# Editing a minibinder against methylated-DNA--protein-cysteine methyltransferase

The target, methylated-DNA--protein-cysteine methyltransferase, repairs DNA by transferring an alkyl group from a damaged base to one of its own cysteines. The site considered here spans helices, strands and loops, with acidic side chains beside a nonpolar patch.

Target sequence: MIEYFDIDSPLGRIRLAAQNGELTGCYFEDQKYYPELTTLWRHNPDCTVLQEAARQLELYFAGQLQRFDLPLAPKGTAFQQEVWSALSDIESGRLSTYQQIANFLGRPRATRAVGAAVGRNPISVIIPCHRVIGGNGSLTGYAGGLNRKQALLELENALL

Starting binder, a helical design of 64 residues: QRSSSEEYEARKARMELLKEAQQQGLQKGLRKMSPKELRDLMDKYVKKGSKKGFIEAVKKYQRR

Backbone model:
């Protein structure tokens, strides 16, 4: 059973999802790869981990939180989870390139596969896939849209 | 005493203030406040129902 509820944010509505007391999803409304609501999903506004995620997101959007401290359980392949774990090490205000992530994983020839995994991040904002850019400085893509990617980077003071 | 619904509505109102400040480019003003100062300011202007008052206050911090 996946528990969920929605919050408003400066960048639109966010759906938060959890399973077994761990965060499994954070999705902007209208983003690419938005999950379909199935009978396995239950609306629960009292879910403790989701309330804590909402609290930390409020601090984040206020510019008052630089690092999230939440139990995460993103669902994906072993490779996707390696990529998403590497993304979590990119600090607020910092950027990485897709090539740098591939190099960090010991897979320097896997840049396209890294890009695909970055785009499939199920926990937007909290796993900071918006901090990964092209080698030429291009924002390239973001499941939530490039306007949201730019806004998140501006909030983090990561763009000069 | 706040229920989950009351906490949701309070957070929603504060997020609307943050959205307005972001749309006006006031991220630097927001960052110049401590978490307590900002939360107190947001709670004040949510209670007053005044986005404009909140924005003017944040502009003062941004000019510092």
């Amino acid at each position: 059973m996946i528990e969920y509820f929605d919050i408003d944010s400066p960048l639109g509505r966010i759906r938060l999802a959890a399973q077994n007391g761990e965060l499994t999803g954070c999705y902007f409304e209208d983003q690419k790869y938005y999950p379909e609501l199935t009978t396995l999903w239950r609306h629960n506004p009292d879910c403790t981990v989701l309330q804590e995620a909402a609290r930390q997101l409020e601090l984040y959007f206020a510019g008052q939180l630089q690092r999230f401290d939440l139990p995460l359980a993103p669902k994906g392949t072993a490779f996707q989870q390696e990529v998403w774990s590497a993304l979590s090490d990119i600090e607020s205000g910092r950027l990485s390139t897709y090539q740098q992530i591939a190099n960090f994983l010991g897979r320097p020839r896997a840049t396209r596969a890294v890009g695909a995994a970055v785009g499939r991040n199920p926990i937007s904002v909290i796993i900071p896939c918006h901090r990964v850019i092209g080698g030429n400085g291009s924002l390239t893509g973001y499941a939530g849209g490039l306007n949201r990617k730019q806004a998140l980077l501006e909030l983090e003071n990561a763009l000069l | 005493q706040r229920s989950s619904s009351e906490e949701y509505e309070a957070r929603k109102a504060r997020m609307e203030l943050l959205k307005e400040a972001q749309q006006q480019g006031l991220q630097k003003g927001l960052r110049k406040m401590s978490p307590k100062e900002l939360r107190d300011l947001m709670d004040k202007y949510v209670k007053k129902g005044s986005k404009k008052g909140f924005i003017e206050a944040v502009k003062k911090y941004q000019r510092r």

All structures and binding outcomes here are computed predictions, with no affinity measurements behind them. Each trial makes one edit to the current lead, the best design so far, which at first is the starting binder.

## Trial 1

What does M15L do in the binder's first helix?

Result: It is predicted to destabilize the complex greatly. Met15 nestles against target Asp8, Ser9, Pro10, Glu58 and Phe61, whereas the leucine variant finds no reliable binding position. Both residues are nonpolar, so methionine's longer, unbranched shape probably matters.

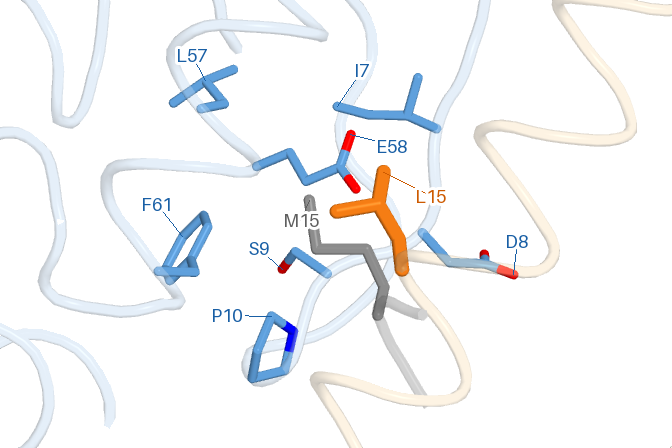
M15L near target Pro10, Glu58 and Phe61, with the old side chain gray, the new one orange and target residues blue. These views use one predicted model apiece and draw its polar contacts as dashes; only those that persist from model to model count as bonds in the text.

## Trial 2

How does K19N fare, one turn along the helix?

Result: Strong destabilization is predicted. Lys19 rests against target Pro10, and with asparagine the binder's placement becomes uncertain. Lysine's long hydrocarbon stem may cover the proline ring in a way a short amide cannot.

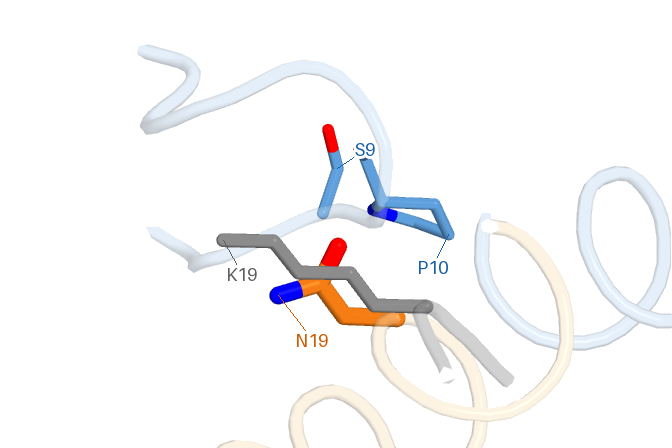
K19N beside target Ser9 and Pro10.

## Trial 3

What follows when Y8F removes a hydroxyl from the first helix?

Result: The complex is predicted to be far less stable. Tyr8 only grazes target Asp6, Ile7 and Asp8, yet the variant has no dependable bound structure. Such faint contacts do not explain the loss.

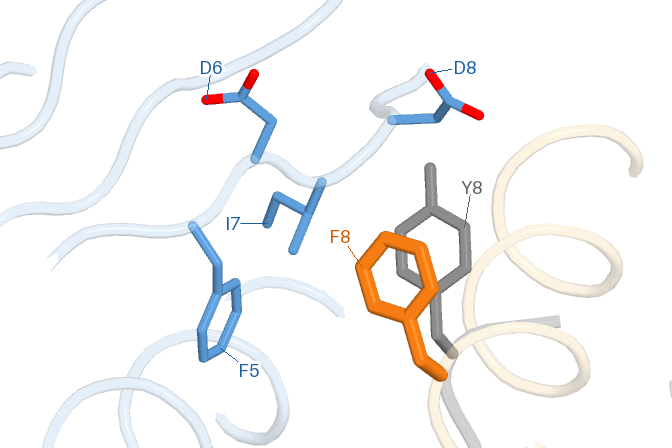
Y8F beside target Phe5, Asp6, Ile7 and Asp8.

## Trial 4

What happens when Q22E puts an acid late in the first helix?

Result: The edit is predicted to destabilize the complex severely. Gln22 lies against target Pro10, while the glutamate variant cannot be placed reliably. The two residues are similar in shape, which suggests that negative charge is costly beside this nonpolar ring.

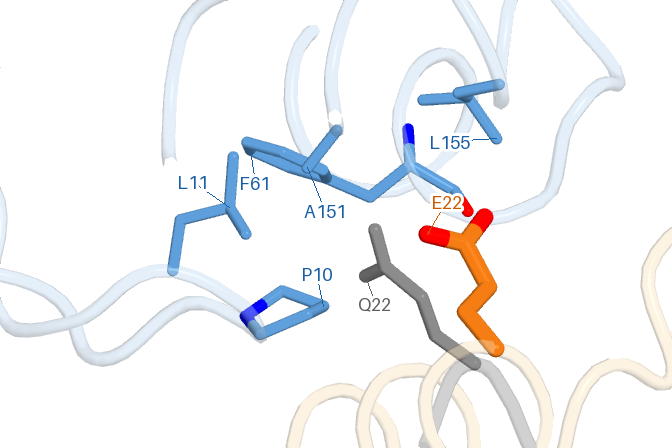
Q22E overlaid on the earlier design's pose, near target Pro10, Phe61 and Leu155.

## Trial 5

How does M33P affect the loop between the binder's second and third helices?

Result: A large loss of complex stability is predicted. The Met33 backbone hydrogen-bonds to target Gln64, and no convincing binding arrangement emerges after the edit. Proline restricts the backbone and lacks an amide hydrogen, either of which could disrupt that bond.

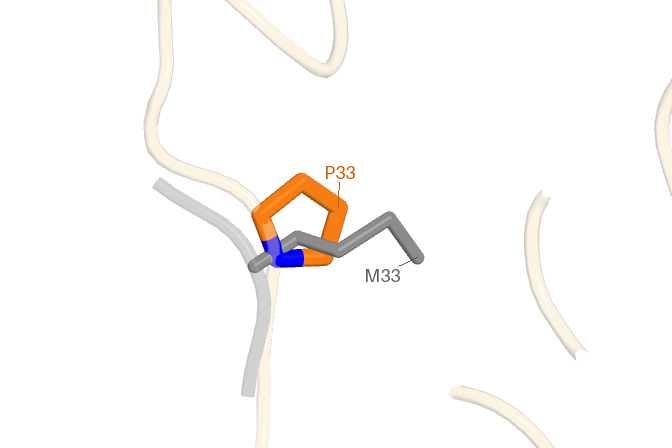
M33P, with no target residue close enough to be drawn.

## Trial 6

What does R31L do in the second helix?

Result: Leucine is predicted to destabilize the complex sharply. Arg31 touches target Gly63 and hydrogen-bonds to the backbone of target Leu155. A leucine side chain cannot make that bond, which may be why the variant's position is unresolved.

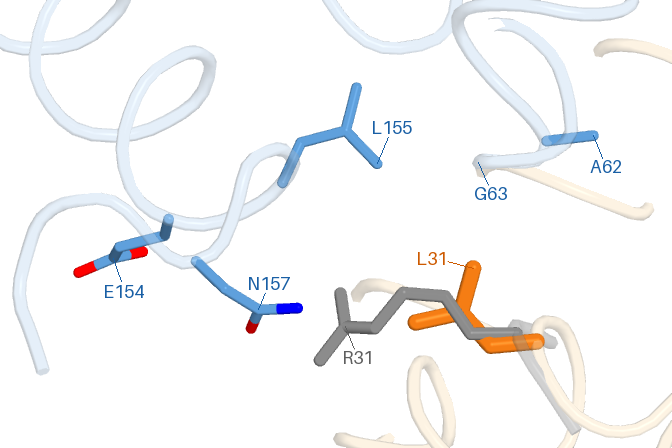
R31L near target Gly63, Leu155 and Asn157.

## Trial 7

What comes of a larger side chain in the first helix, with L18F?

Result: The prediction is a much less stable complex. Leu18 fits against target Phe61 and Ala62, but the variant has no trustworthy fit. A rigid aromatic ring may be too bulky for this spot.

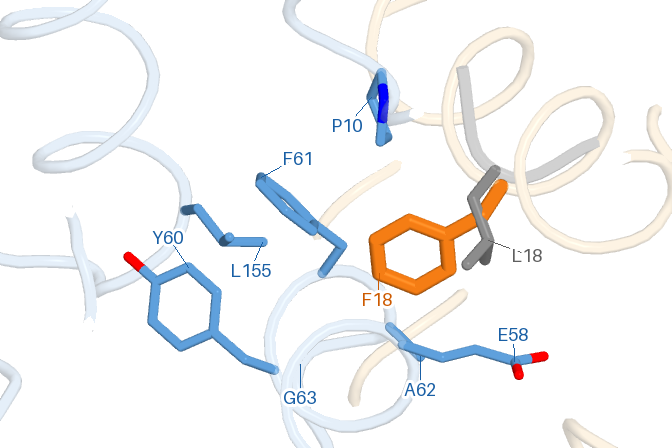
L18F overlaid on the earlier design's pose, near target Pro10, Phe61 and Ala62.

## Trial 8

How does Y8K fare beside the target's acidic strand?

Result: It is predicted to destabilize the complex greatly. Tyr8's light contact with target Asp6, Ile7 and Asp8 gives way to an uncertain binding mode. A complementary charge alone appears insufficient here.

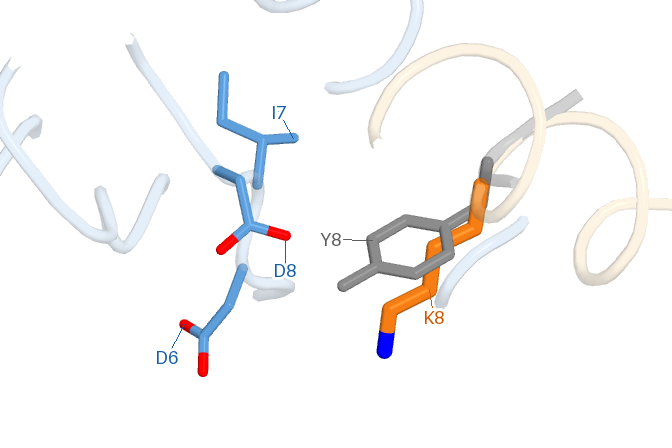
Y8K beside target Asp6, Ile7 and Asp8.

## Trial 9

What is the effect of R11V in the first helix?

Result: Severe destabilization is predicted. Arg11 hydrogen-bonds to target Gln51, leans on target Ala54 and forms a salt bridge with target Glu58. Valine has neither the reach nor the charge, a likely reason the variant lacks a well-defined placement.

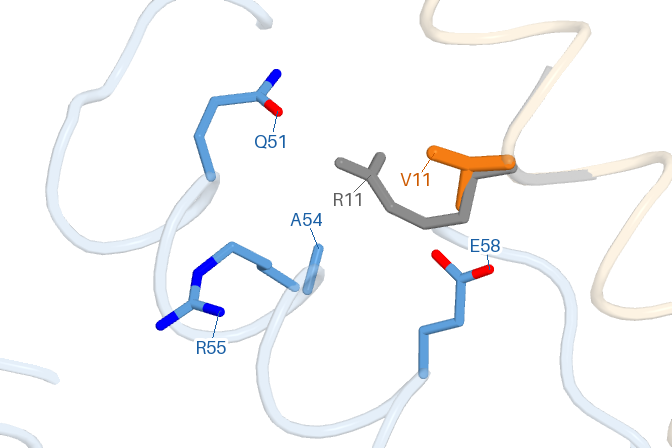
R11V overlaid on the earlier design's pose, near target Gln51, Ala54 and Glu58.

## Trial 10

What does K12H do at the neighboring position?

Result: Histidine is predicted to destabilize the complex. Both residues touch target Asp8, but Lys12's salt bridge becomes a hydrogen bond. Histidine is mostly uncharged at neutral pH, so weaker electrostatic attraction is a plausible cause.

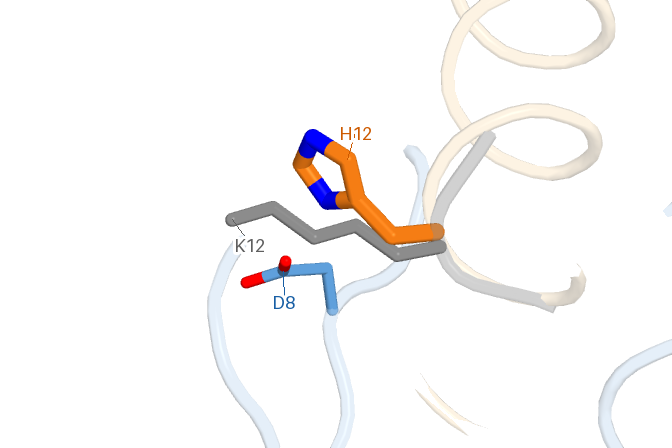
K12H beside target Asp8.

## Trial 11

How does the complex respond to Y8R?

Result: Its predicted stability falls. Arg8 settles against target Pro45, whereas Tyr8 brushes target Asp6, Ile7 and Asp8. Arginine costs less than phenylalanine or lysine, but these contacts leave the preference for tyrosine unexplained.

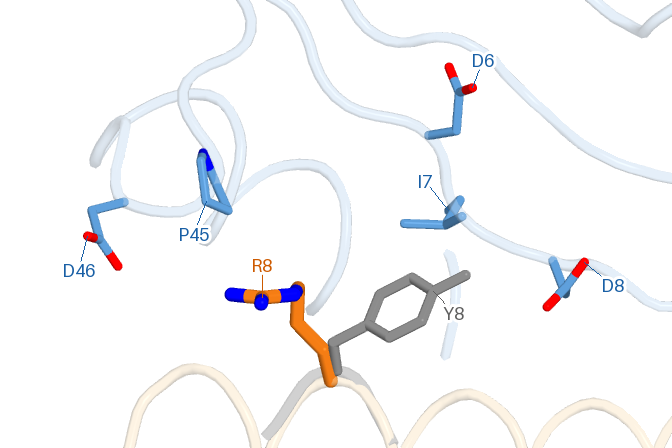
Y8R near target Asp6, Asp8 and Pro45.

## Trial 12

What happens when L18G removes the side chain altogether?

Result: The edit is predicted to destabilize the complex heavily. Glycine cannot cover target Phe61 and Ala62 as Leu18 does, and it may also loosen the helix. No clear bound arrangement remains. Together with L18F, this suggests a need for a medium-sized nonpolar residue.

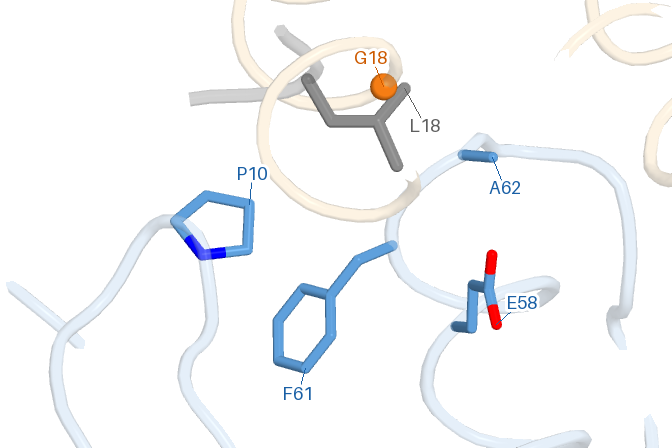
L18G near target Pro10, Glu58, Phe61 and Ala62.

## Trial 13

How does R31N, a shorter polar residue, fare?

Result: A far less stable complex is predicted, with the binder's position in doubt. Arg31 reaches both Gly63 and the Leu155 backbone on the target. Asparagine can donate hydrogen bonds but, like leucine, is short and neutral, so length or charge probably matters.

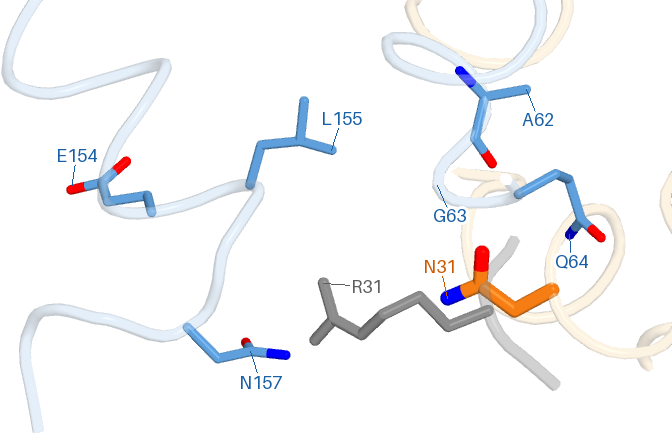
R31N near target Gly63, Gln64 and Leu155.

## Trial 14

What does M15Y do at the center of the interface?

Result: Tyrosine is predicted to destabilize the complex greatly. Met15 lies between the target's Asp8 to Pro10 segment and its Glu58 and Phe61, while the variant gives no credible fit. As with leucine, the replacement may lack the flexibility this space requires.

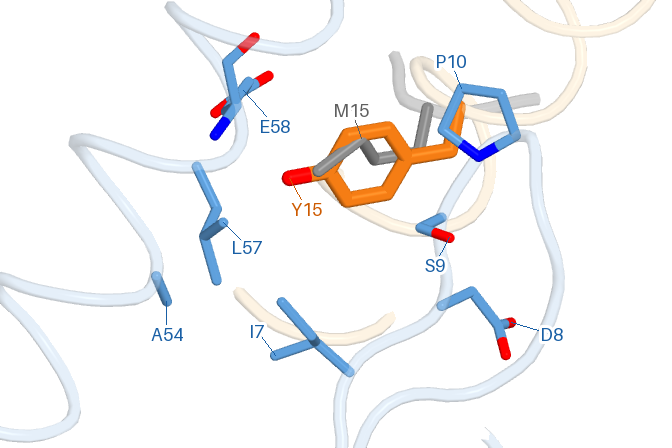
M15Y among target Asp8, Ser9, Pro10 and Glu58.

## Trial 15

What follows from R14H in the first helix?

Result: Destabilization is predicted. His14 stays in contact with target Glu58, but a hydrogen bond replaces Arg14's salt bridge. This echoes K12H and suggests that these target acids favor fully charged partners.

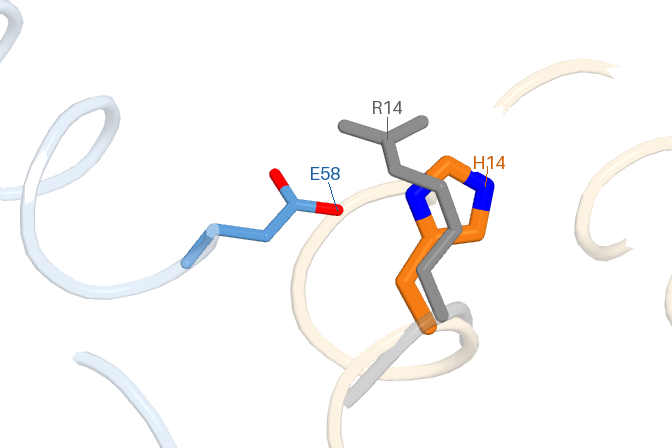
R14H beside target Glu58.

## Trial 16

What does R39Y do in the third helix?

Result: It is predicted to stabilize the complex, and the variant becomes the current lead. Arg39 has no consistent contact with the target, whereas Tyr39 lies against target Glu58 and Leu59 and hydrogen-bonds to the former. Tyrosine suits such a mixed surface, offering both a ring and a hydroxyl. Binder Gln27 also gains contact with target Leu155, so part of the benefit may be indirect.

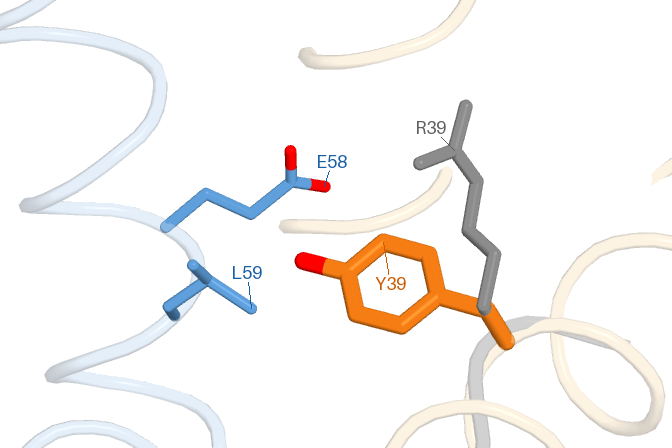
R39Y beside target Glu58 and Leu59.

## Trial 17

With R39Y carried forward, how does R11F fare?

Result: A large destabilization is predicted. In the current lead, Arg11 simply rests on target Ala54, yet the phenylalanine variant cannot be positioned with confidence. Along with R11V, this suggests that a nonpolar residue is a poor substitute for a long, charged one near target Glu58.

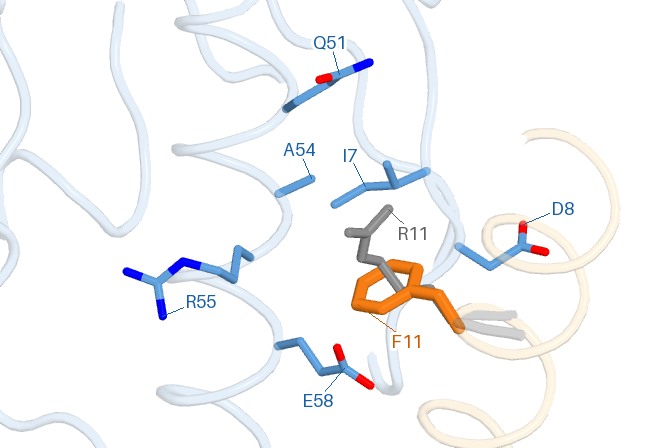
R11F overlaid on the earlier design's pose, near target Gln51, Ala54 and Glu58.

## Trial 18

What is the effect of L38N, next to binder Tyr39?

Result: Asparagine is predicted to stabilize the complex, and the edit joins the current lead. Leu38 touches target Ala62 and Gln64, while Asn38 keeps only the latter. Binder Tyr39 also loses its hydrogen bond and its contacts with target Glu58 and Leu59. An amide may suit the polar glutamine, but the contacts do not explain the gain.

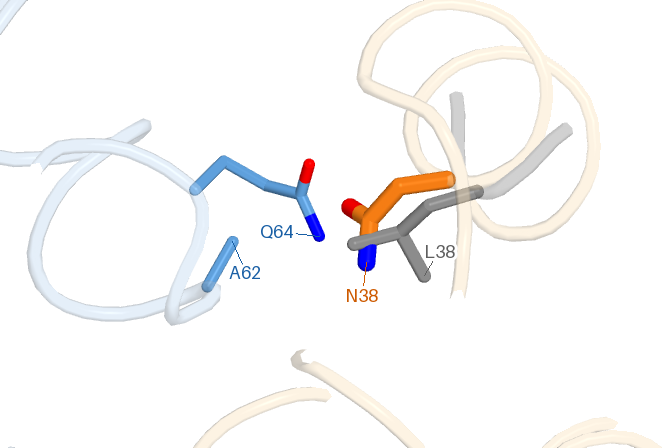
L38N beside target Ala62 and Gln64.

## The resulting design

The best design overall carries R39Y and L38N. It is predicted to form a far more stable complex than the starting binder, and its interface is modelled with confidence.

Final sequence: QRSSSEEYEARKARMELLKEAQQQGLQKGLRKMSPKENYDLMDKYVKKGSKKGFIEAVKKYQRR

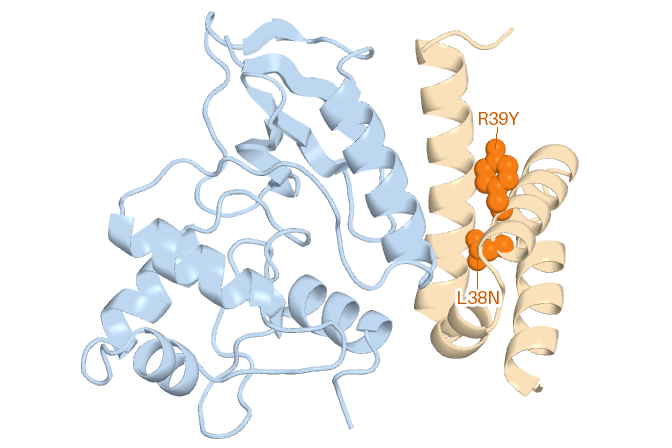
The final complex, with the target pale blue, the binder pale orange and the side chains that differ from the start as orange spheres.

## What this target wants from a binder

The predictions favor a first helix that fits closely over the patch around target Pro10, Phe61 and Ala62. On the binder, that means flexible Met15, medium-sized Leu18, long-stemmed Lys19 and neutral Gln22. Positive side chains are favored alongside: binder Arg11 and Arg14 at target Glu58, and binder Lys12 at target Asp8. Binder Tyr8 is preferred to every replacement tried, and in the final model it hydrogen-bonds to target Arg13.

Farther along, the models favor binder Arg31 reaching the backbone of target Leu155, with the backbones of binder Leu30 and Met33 bonding to target Gln64. The third helix does best with Asn38 and Tyr39, although the tyrosine has no steady target contact in the final model.

The predictions argue against reshaping binder positions 15 and 18, shortening 19 or 31, or making 11 nonpolar. They also disfavor histidine at 12 or 14, glutamate at 22 and proline at 33.